Interviewer: The target is a perlucin-like protein from Neoheterodontei.

Target sequence: MFGVLVLLSLTGFGYSACPQGWQSDYGHCYQFNTSNRKTWTDAATACRYEDVRAHLVYIDSAEEDLYIVSKLKPLVDTGQSSDKLTSVWIGGEDPVEGAWQWYGTGDPIVEYTNWYPGQPDSGSGDHDEDCVCLVGNHNYLWQDHRCTEPMFYVCDME

Starting minibinder: QVVFDRDELIIVYMKLIQFKRRRRKNPNLNPEEYIEEVRRELIAEGLEERAEDYVELLRELIRQQ

Structure prediction before any mutation:
């Protein structure tokens, strides 16, 4: 196992630029992954592989939501009729039924949400639908879904 | 000479992200109170030998903000 040496005296320099291929906005770097579909778990792992600071995106405001959707539309809106072909993973999960949280921080998802009407519906007895996606065919509103479904995904770091 | 592997860095950076998100909602959030909360959580999770190393890195990262 290769360790990373971090010297306290060197931590005075901040990171200010996004990696190549990432989009800078809102004090964040975003990576819009619309070339390959991954399960939620594999997508989360892929984000962390890119950078230890990266994670599946958190969406905290309507402004951030609209920005993300504006970037996704030209990449995802290709005339597809299937919901899952236009679906995009974000960092929301429900490891304890009914307690939606952002993966990584564990912060509850309570102040801003953009659920499709009738969502989330995890109370129907489906123990596997514990992950949050945006569905392009439903105006990128949020739905809970099986974490094993391959979807596009968005990585974020700040 | 403190060395962190990738998984340990992920832990610390997730706490930094959490701090930044909470501070946006509460600008009066005290960094040292947050750091002490993180210390207690790490100890409760069985990471007591490393907790000080993690919180010192976290303190430095918060200071750089």
């Amino acid at each position: 196992m290769f360790g990373v040496l971090v010297l306290l005296s060197l931590t005075g320099f901040g990171y200010s630029a996004c990696p190549q291929g990432w989009q800078s906005d809102y004090g964040h770097c975003y990576q819009f992954n619309t070339s390959n579909r991954k399960t939620w778990t594999d997508a989360a792992t892929a984000c962390r592989y890119e950078d230890v600071r990266a994670h599946l995106v958190y969406i905290d405001s309507a402004e951030e939501d609209l920005y993300i959707v504006s970037k996704l539309k030209p990449l995802v809106d290709t005339g597809q009729s299937s919901d899952k072909l236009t679906s995009v993973w974000i960092g929301g999960e429900d490891p304890v039924e009914g307690a939606w949280q952002w993966y990584g921080t564990g912060d509850p998802i309570v102040e801003y949400t953009n659920w499709y009407p009738g969502q989330p519906d995890s109370g129907s007895g489906d123990h596997d639908e514990d992950c949050v996606c945006l569905v392009g065919n439903h105006n990128y509103l949020w739905q809970d879904h099986r974490c094993t479904e391959p979807m596009f995904y968005v990585c974020d770091m700040e | 000479q403190v060395v962190f592997d990738r998984d340990e860095l992920i832990i610390v950076y997730m706490k930094l992200i959490q701090f930044k998100r909470r501070r946006r909602k509460n600008p009066n959030l005290n960094p040292e109170e947050y750091i002490e909360e993180v210390r207690r959580e790490l100890i409760a999770e069985g990471l007591e030998e490393r907790a000080e190393d993690y919180v010192e890195l976290l303190r430095e990262l918060i200071r750089q903000q």

Designer: Every structure and outcome here is computed, so the verdicts reflect predicted interfaces and not measured affinities.

Interviewer: The first variant is R24K. The binder's R24, on helix 1, forms a salt bridge with the target's E158. What does lysine do there?

Designer: Predicted binding is greatly reduced, and the binder has no reliable placement on the target. Lysine keeps the positive charge, so arginine's longer reach or its broad, hydrogen-bonding guanidinium group may be what matters.

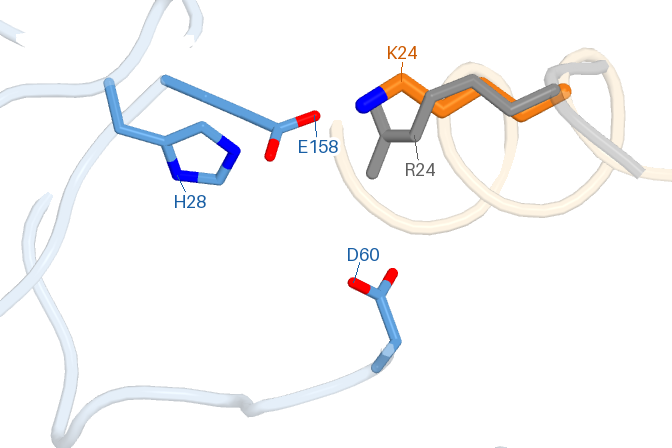
R24K beside target residues H28, D60 and E158, with the old side chain gray, the new one orange and the target's residues blue. In every panel, a dashed line is a polar contact in that particular model; the text counts only contacts that most of the models share.

Interviewer: Back on the starting design, what about R24Y, with tyrosine facing the target's E158?

Designer: It is expected to hurt badly, and again no convincing complex emerges. Tyrosine can donate a hydrogen bond, but a neutral ring probably makes a poor substitute for the salt bridge.

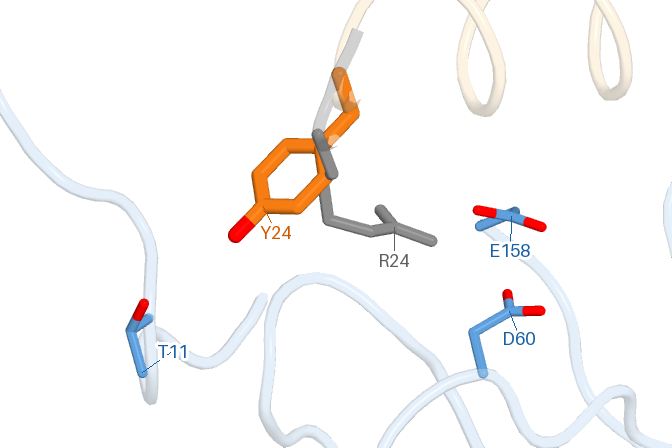
R24Y with target residues T11, D60 and E158.

Interviewer: One turn back along the helix, the binder's K20 hydrogen-bonds to the backbone of the target's E158. How does K20Y fare?

Designer: It underperforms severely in silico, leaving the binding mode uncertain. A flexible lysine can bend toward a backbone oxygen, which a rigid ring may be unable to do.

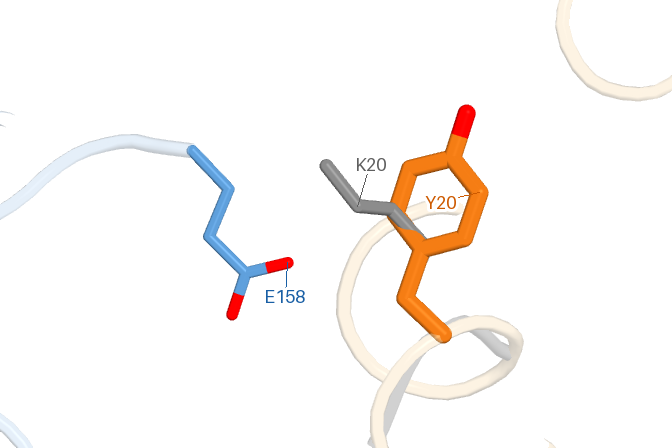
K20Y with the target's E158.

Interviewer: Next is I10L+R22M+K25V, all on helix 1. The binder's I10 rests against the target's R48 and V52, R22 pairs with the target's D107, and K25 lies along the target's E111 and forms a salt bridge to it.

Designer: This is predicted to destabilize the complex sharply, with no dependable docking. Removing positive charges opposite acidic residues is a plausible cause, but the blame can't be divided among the replacements.

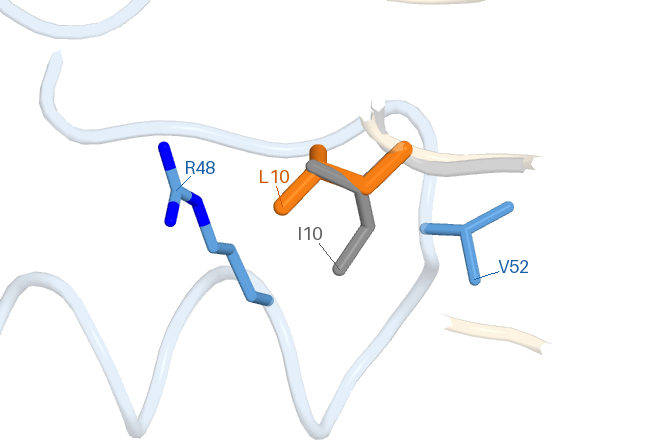
I10L near the target's R48 and V52, with the variant overlaid on the earlier design's pose.

Interviewer: And Y13W+R21Y+L57F? The binder's Y13 meets the target's V52 and R53. R21 leans on the target's Y58 and forms salt bridges with its D60 and D107. L57, on binder helix 3, has no lasting contact with the target.

Designer: Predicted affinity is far lower, and the binder's position is unresolved. The loss of R21's salt bridges is one suspect, though crowding by the larger rings could also contribute.

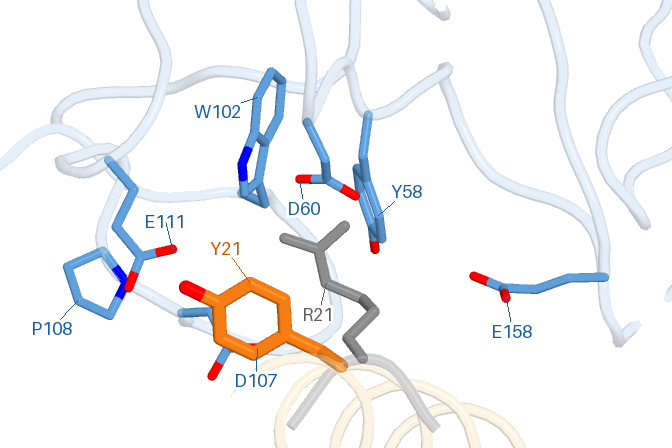
R21Y among target residues Y58, D60, W102, D107, P108, E111 and E158, with the variant overlaid on the earlier design's pose.

Interviewer: What about R21W alone, replacing that same arginine beside the target's Y58, D60 and D107?

Designer: It is expected to hurt greatly, with no trustworthy arrangement of the two chains. So changing this position is enough by itself. Tryptophan offers surface for the target's Y58, but presumably cannot satisfy the aspartates as a positive side chain does.

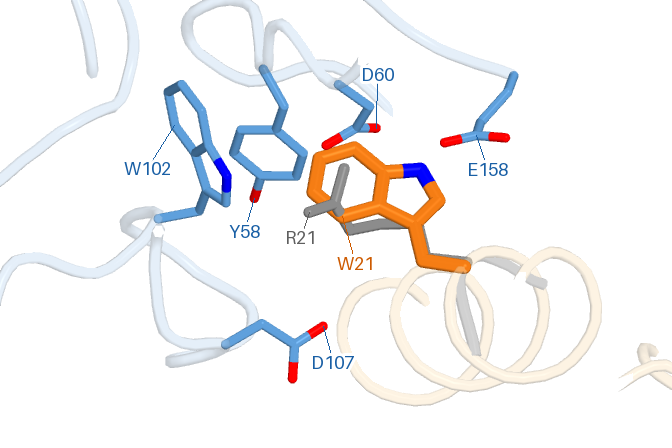
R21W among target residues Y58, D60, W102, D107 and E158, with the variant overlaid on the earlier design's pose.

Interviewer: E60Q removes a charge from binder helix 3, at a residue with no persistent target contact. What happens?

Designer: Predicted binding is essentially unchanged, and the starting design remains the current lead. The glutamine stays off the target too, which likely explains the indifference. Elsewhere, the binder's I17 loses touch with the target's T105, at no evident cost.

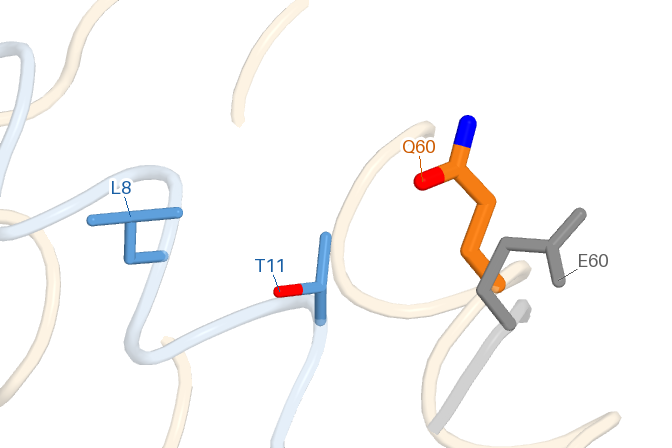
E60Q with target residues L8 and T11.

Interviewer: In the current lead, the binder's I17 sits against the target's T105 and E158. How does I17A compare?

Designer: It underperforms in silico. Alanine only grazes the target's H55 and E158, and a new salt bridge from the binder's R24 to the target's D60 doesn't make up the difference. The small side chain probably leaves this spot underfilled.

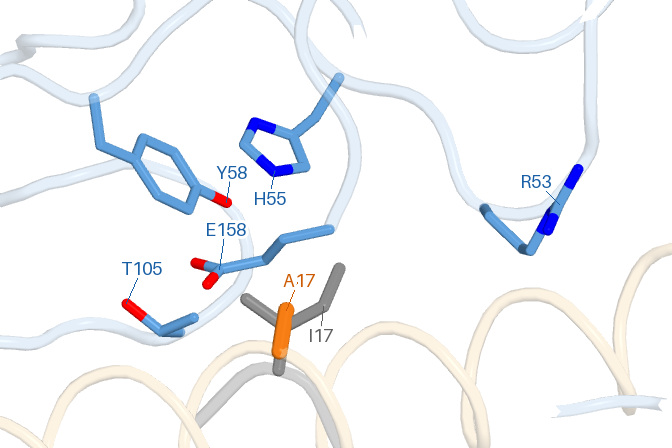
I17A with target residues R53, H55, Y58, T105 and E158.

Interviewer: Now R6I+R24L+L57F. The binder's R6, on helix 1, hydrogen-bonds to the backbone of the target's R48 and Y49 and touches its V52. R24 has its salt bridge to the target's E158, and L57 has no regular partner.

Designer: Predicted affinity is lower, and the binder docks in a different way. Its I6 now lies against the target's N139, while L24 and F57 make no sustained contact. Losing polar anchors at both ends of helix 1 may release the original arrangement, though the individual effects aren't separated.

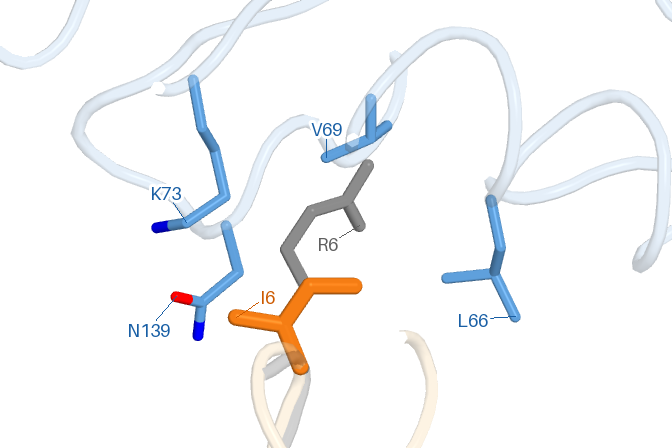
R6I near target residues L66, V69, K73 and N139, with the old binder overlaid on the new pose.

Interviewer: What of M14R+Q18R+Q64E? The binder's M14 touches the target's G104. Q18 rests on the target's T105 and hydrogen-bonds to its backbone and to D107. Q64, on helix 3, has no consistent contact.

Designer: This variant outperforms the starting design in silico and becomes the current lead. The binder settles a little differently. Its R14 lies against the target's Y103 and G104, despite the nearby positive charge of the target's R48. R18 stays against T105 without the old hydrogen bonds, and E64 remains free. The binder's L9 also reaches the target's V52, while R22 loses its salt bridge to the target's D107. Broader packing may outweigh those losses, but no single replacement can be credited.

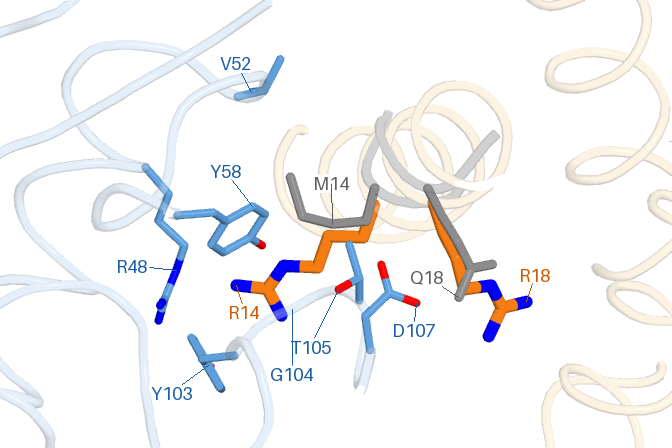
M14R and Q18R with target residues R48, V52, Y58, Y103, G104, T105 and D107.

Interviewer: On this new background, R24E reverses the charge of the binder residue that pairs with the target's E158. What is the result?

Designer: It is predicted to destabilize the complex. The glutamate sits close to E158, so an attraction has likely become a repulsion.

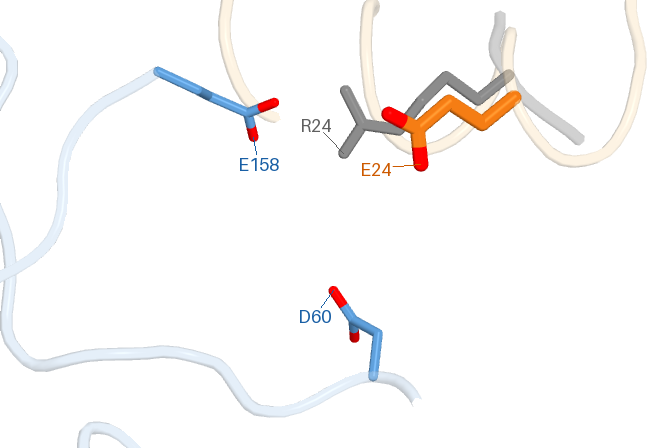
R24E with target residues D60 and E158.

Interviewer: The binder's V3, in the loop before helix 1, just brushes the target's M1 and F2. What does V3F do?

Designer: Predicted affinity stays about level, so it isn't carried forward. F3 lies against the target's G3 and V4. The binder's Q1 also meets the target's L5 and L7, and its F4 makes a backbone hydrogen bond with the target's V4. These additions involve the ends of both chains, which may be too mobile to contribute much.

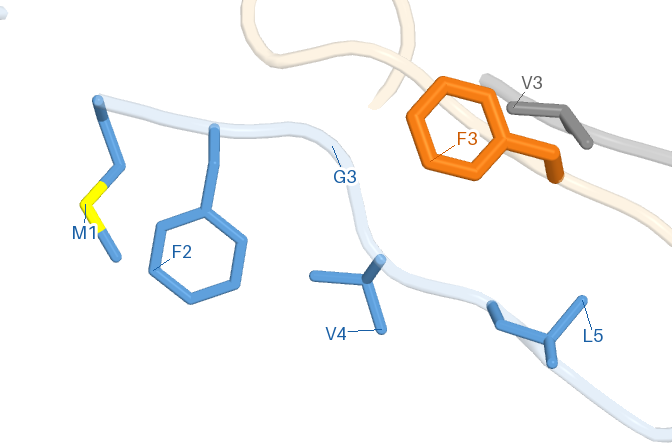
V3F with target residues M1, F2, G3, V4 and L5.

Interviewer: And R24V, with a small branched side chain replacing the salt bridge to the target's E158?

Designer: Predicted binding is reduced. The binder moves somewhat, and valine finds no lasting partner. It is presumably too short, and it has no charge to offer the glutamate.

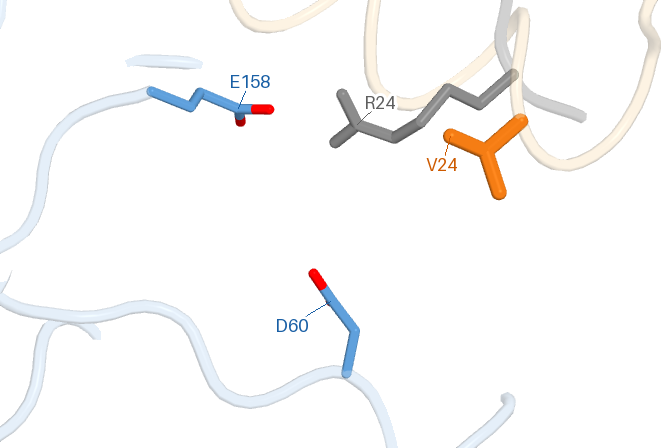
R24V with target residues D60 and E158.

Interviewer: Next comes V3I+L9W+I17S. In the current lead, the binder's V3 skims the target's M1 and F2, L9 touches the target's V52, and I17 touches its T105.

Designer: The variant falls far behind in silico, with no credible docking. Serine may underfill position 17, as alanine seemed to, and tryptophan may crowd the target's V52. Either could be responsible.

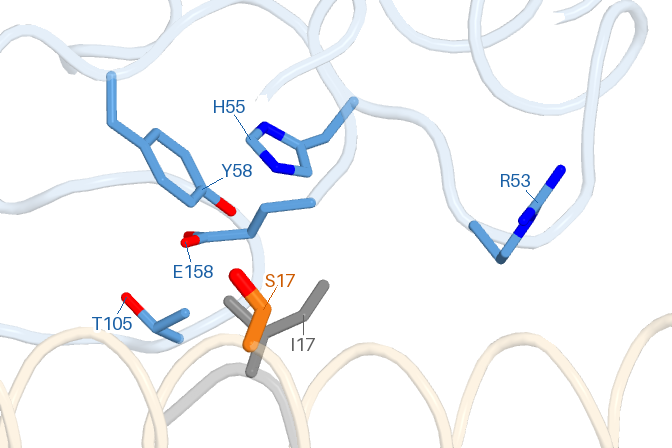
I17S with target residues R53, H55, Y58, T105 and E158.

Interviewer: How about L9I+R21M+R24K? These binder positions contact the target's V52, its Y58, D60 and D107, and its E158, respectively.

Designer: Predicted affinity is much lower, and the binder can't be placed with confidence. R24K alone was already very costly in the starting design, and methionine cannot form R21's salt bridges. Those are likely causes, so this says little about L9I.

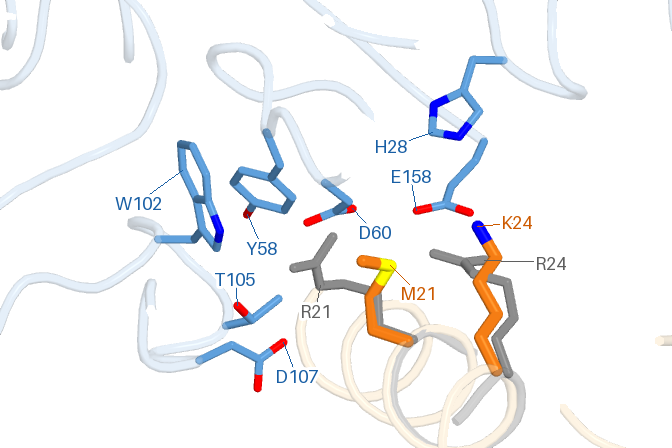
R21M and R24K among target residues H28, Y58, D60, W102, T105, D107 and E158, with the variant overlaid on the earlier design's pose.

Interviewer: The binder's R14 lies against the target's Y103 and G104, near its positively charged R48. What follows from R14K?

Designer: It is expected to hurt. The binder repositions a little, and lysine touches the target's R48 and G104 but no longer Y103. The clash of charges remains, so arginine's advantage probably comes from its flat end group reaching the tyrosine.

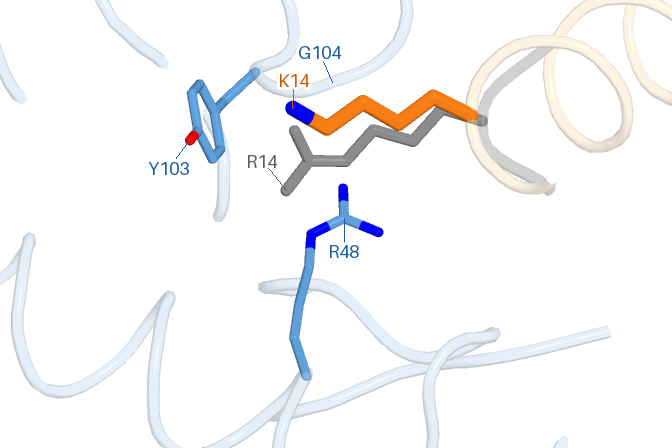
R14K with target residues R48, Y103 and G104.

Interviewer: Consider R6M+L9K+R21D. The binder's R6 hydrogen-bonds to the backbone of the target's R48 and Y49 and rests against Y49 and V52. L9 also touches the target's V52, and R21 engages its Y58, D60 and D107.

Designer: Predicted binding is drastically reduced, and the binder adopts another orientation. Its M6 lies against the target's R48, H55, Y103 and G104, K9 hydrogen-bonds to the backbone of Y103 and G104, and D21 has no regular contact. An aspartate would probably be repelled by the target's D60 and D107, though the other replacements may share the blame.

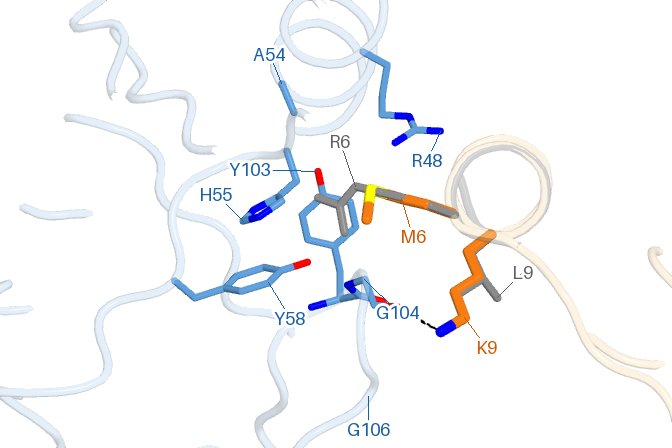
R6M and L9K near target residues R48, A54, H55, Y58, Y103, G104 and G106, with the old binder overlaid on the new pose.

Interviewer: I17L swaps one isomer for another where the binder touches the target's T105. What is the prediction?

Designer: Predicted binding is improved, and this becomes the current lead. With a small adjustment of the binder, leucine reaches the target's H55, Y58 and E158 as well as T105. It branches farther from the backbone than isoleucine, which likely lets it fill the space that alanine left open.

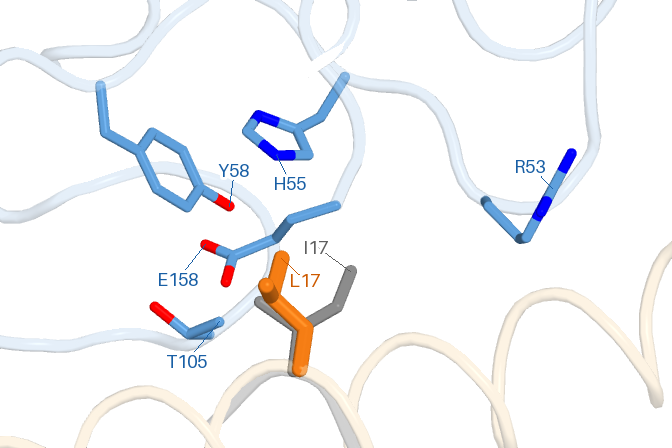
I17L with target residues R53, H55, Y58, T105 and E158.

Interviewer: E64Q restores the original glutamine on binder helix 3, where the glutamate has no enduring target contact. How does it do?

Designer: It is roughly a tie in silico, so the current lead keeps E64. Glutamine doesn't engage the target either. This suggests that the earlier gain from M14R+Q18R+Q64E came mainly from one or both arginines.

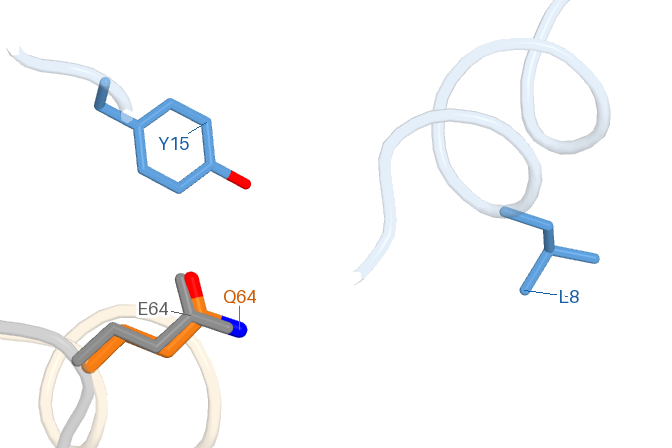
E64Q with target residues L8 and Y15.

Interviewer: Which design is best overall?

Designer: The one carrying M14R+I17L+Q18R+Q64E. It far outperforms the starting design in silico, and its interface is predicted with confidence.

Final sequence: QVVFDRDELIIVYRKLLRFKRRRRKNPNLNPEEYIEEVRRELIAEGLEERAEDYVELLRELIREQ

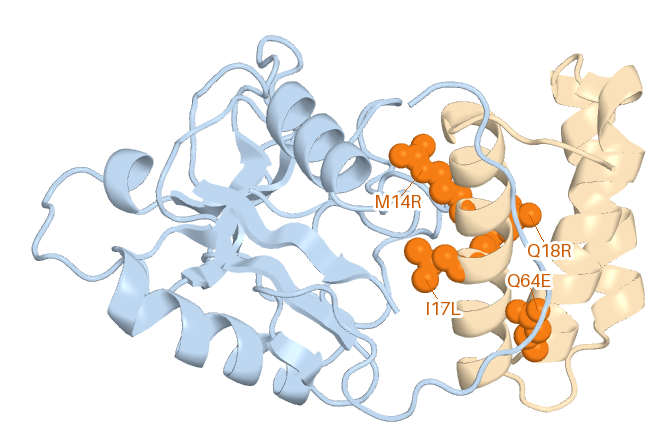
The whole final complex, with the target pale blue, the binder pale orange and the side chains that differ from the start as orange spheres.

Interviewer: What does this target want from a binder?

Designer: The predictions favor one helix that presents positive side chains to the target's acidic loops. Arginine is preferred at binder position 21, against the target's Y58, D60 and D107, and at 24, against E158, where even lysine falls short. Lysine at 20 suits the backbone of E158.

In the middle of the helix, shape appears to matter. Leucine at 17 is favored over isoleucine, and isoleucine over alanine, for the space among the target's H55, Y58, T105 and E158. Arginine at 14 is favored over lysine beside the target's Y103 and G104.

The binder's R6, L9, I10 and Y13 surround the target's V52, with R6 also hydrogen-bonding to the backbone of R48 and Y49. Its R18 meets the target's T105, and K25 pairs with E111. These binder residues were changed only in combination, so their individual worth is less certain.

The predictions argue against aromatic rings at binder positions 20, 21 and 24, neutral or acidic replacements for R21 and R24, and small residues at 17. Extra contact with the target's N-terminus and removing a charge at binder position 60 or 64 bring no predicted gain.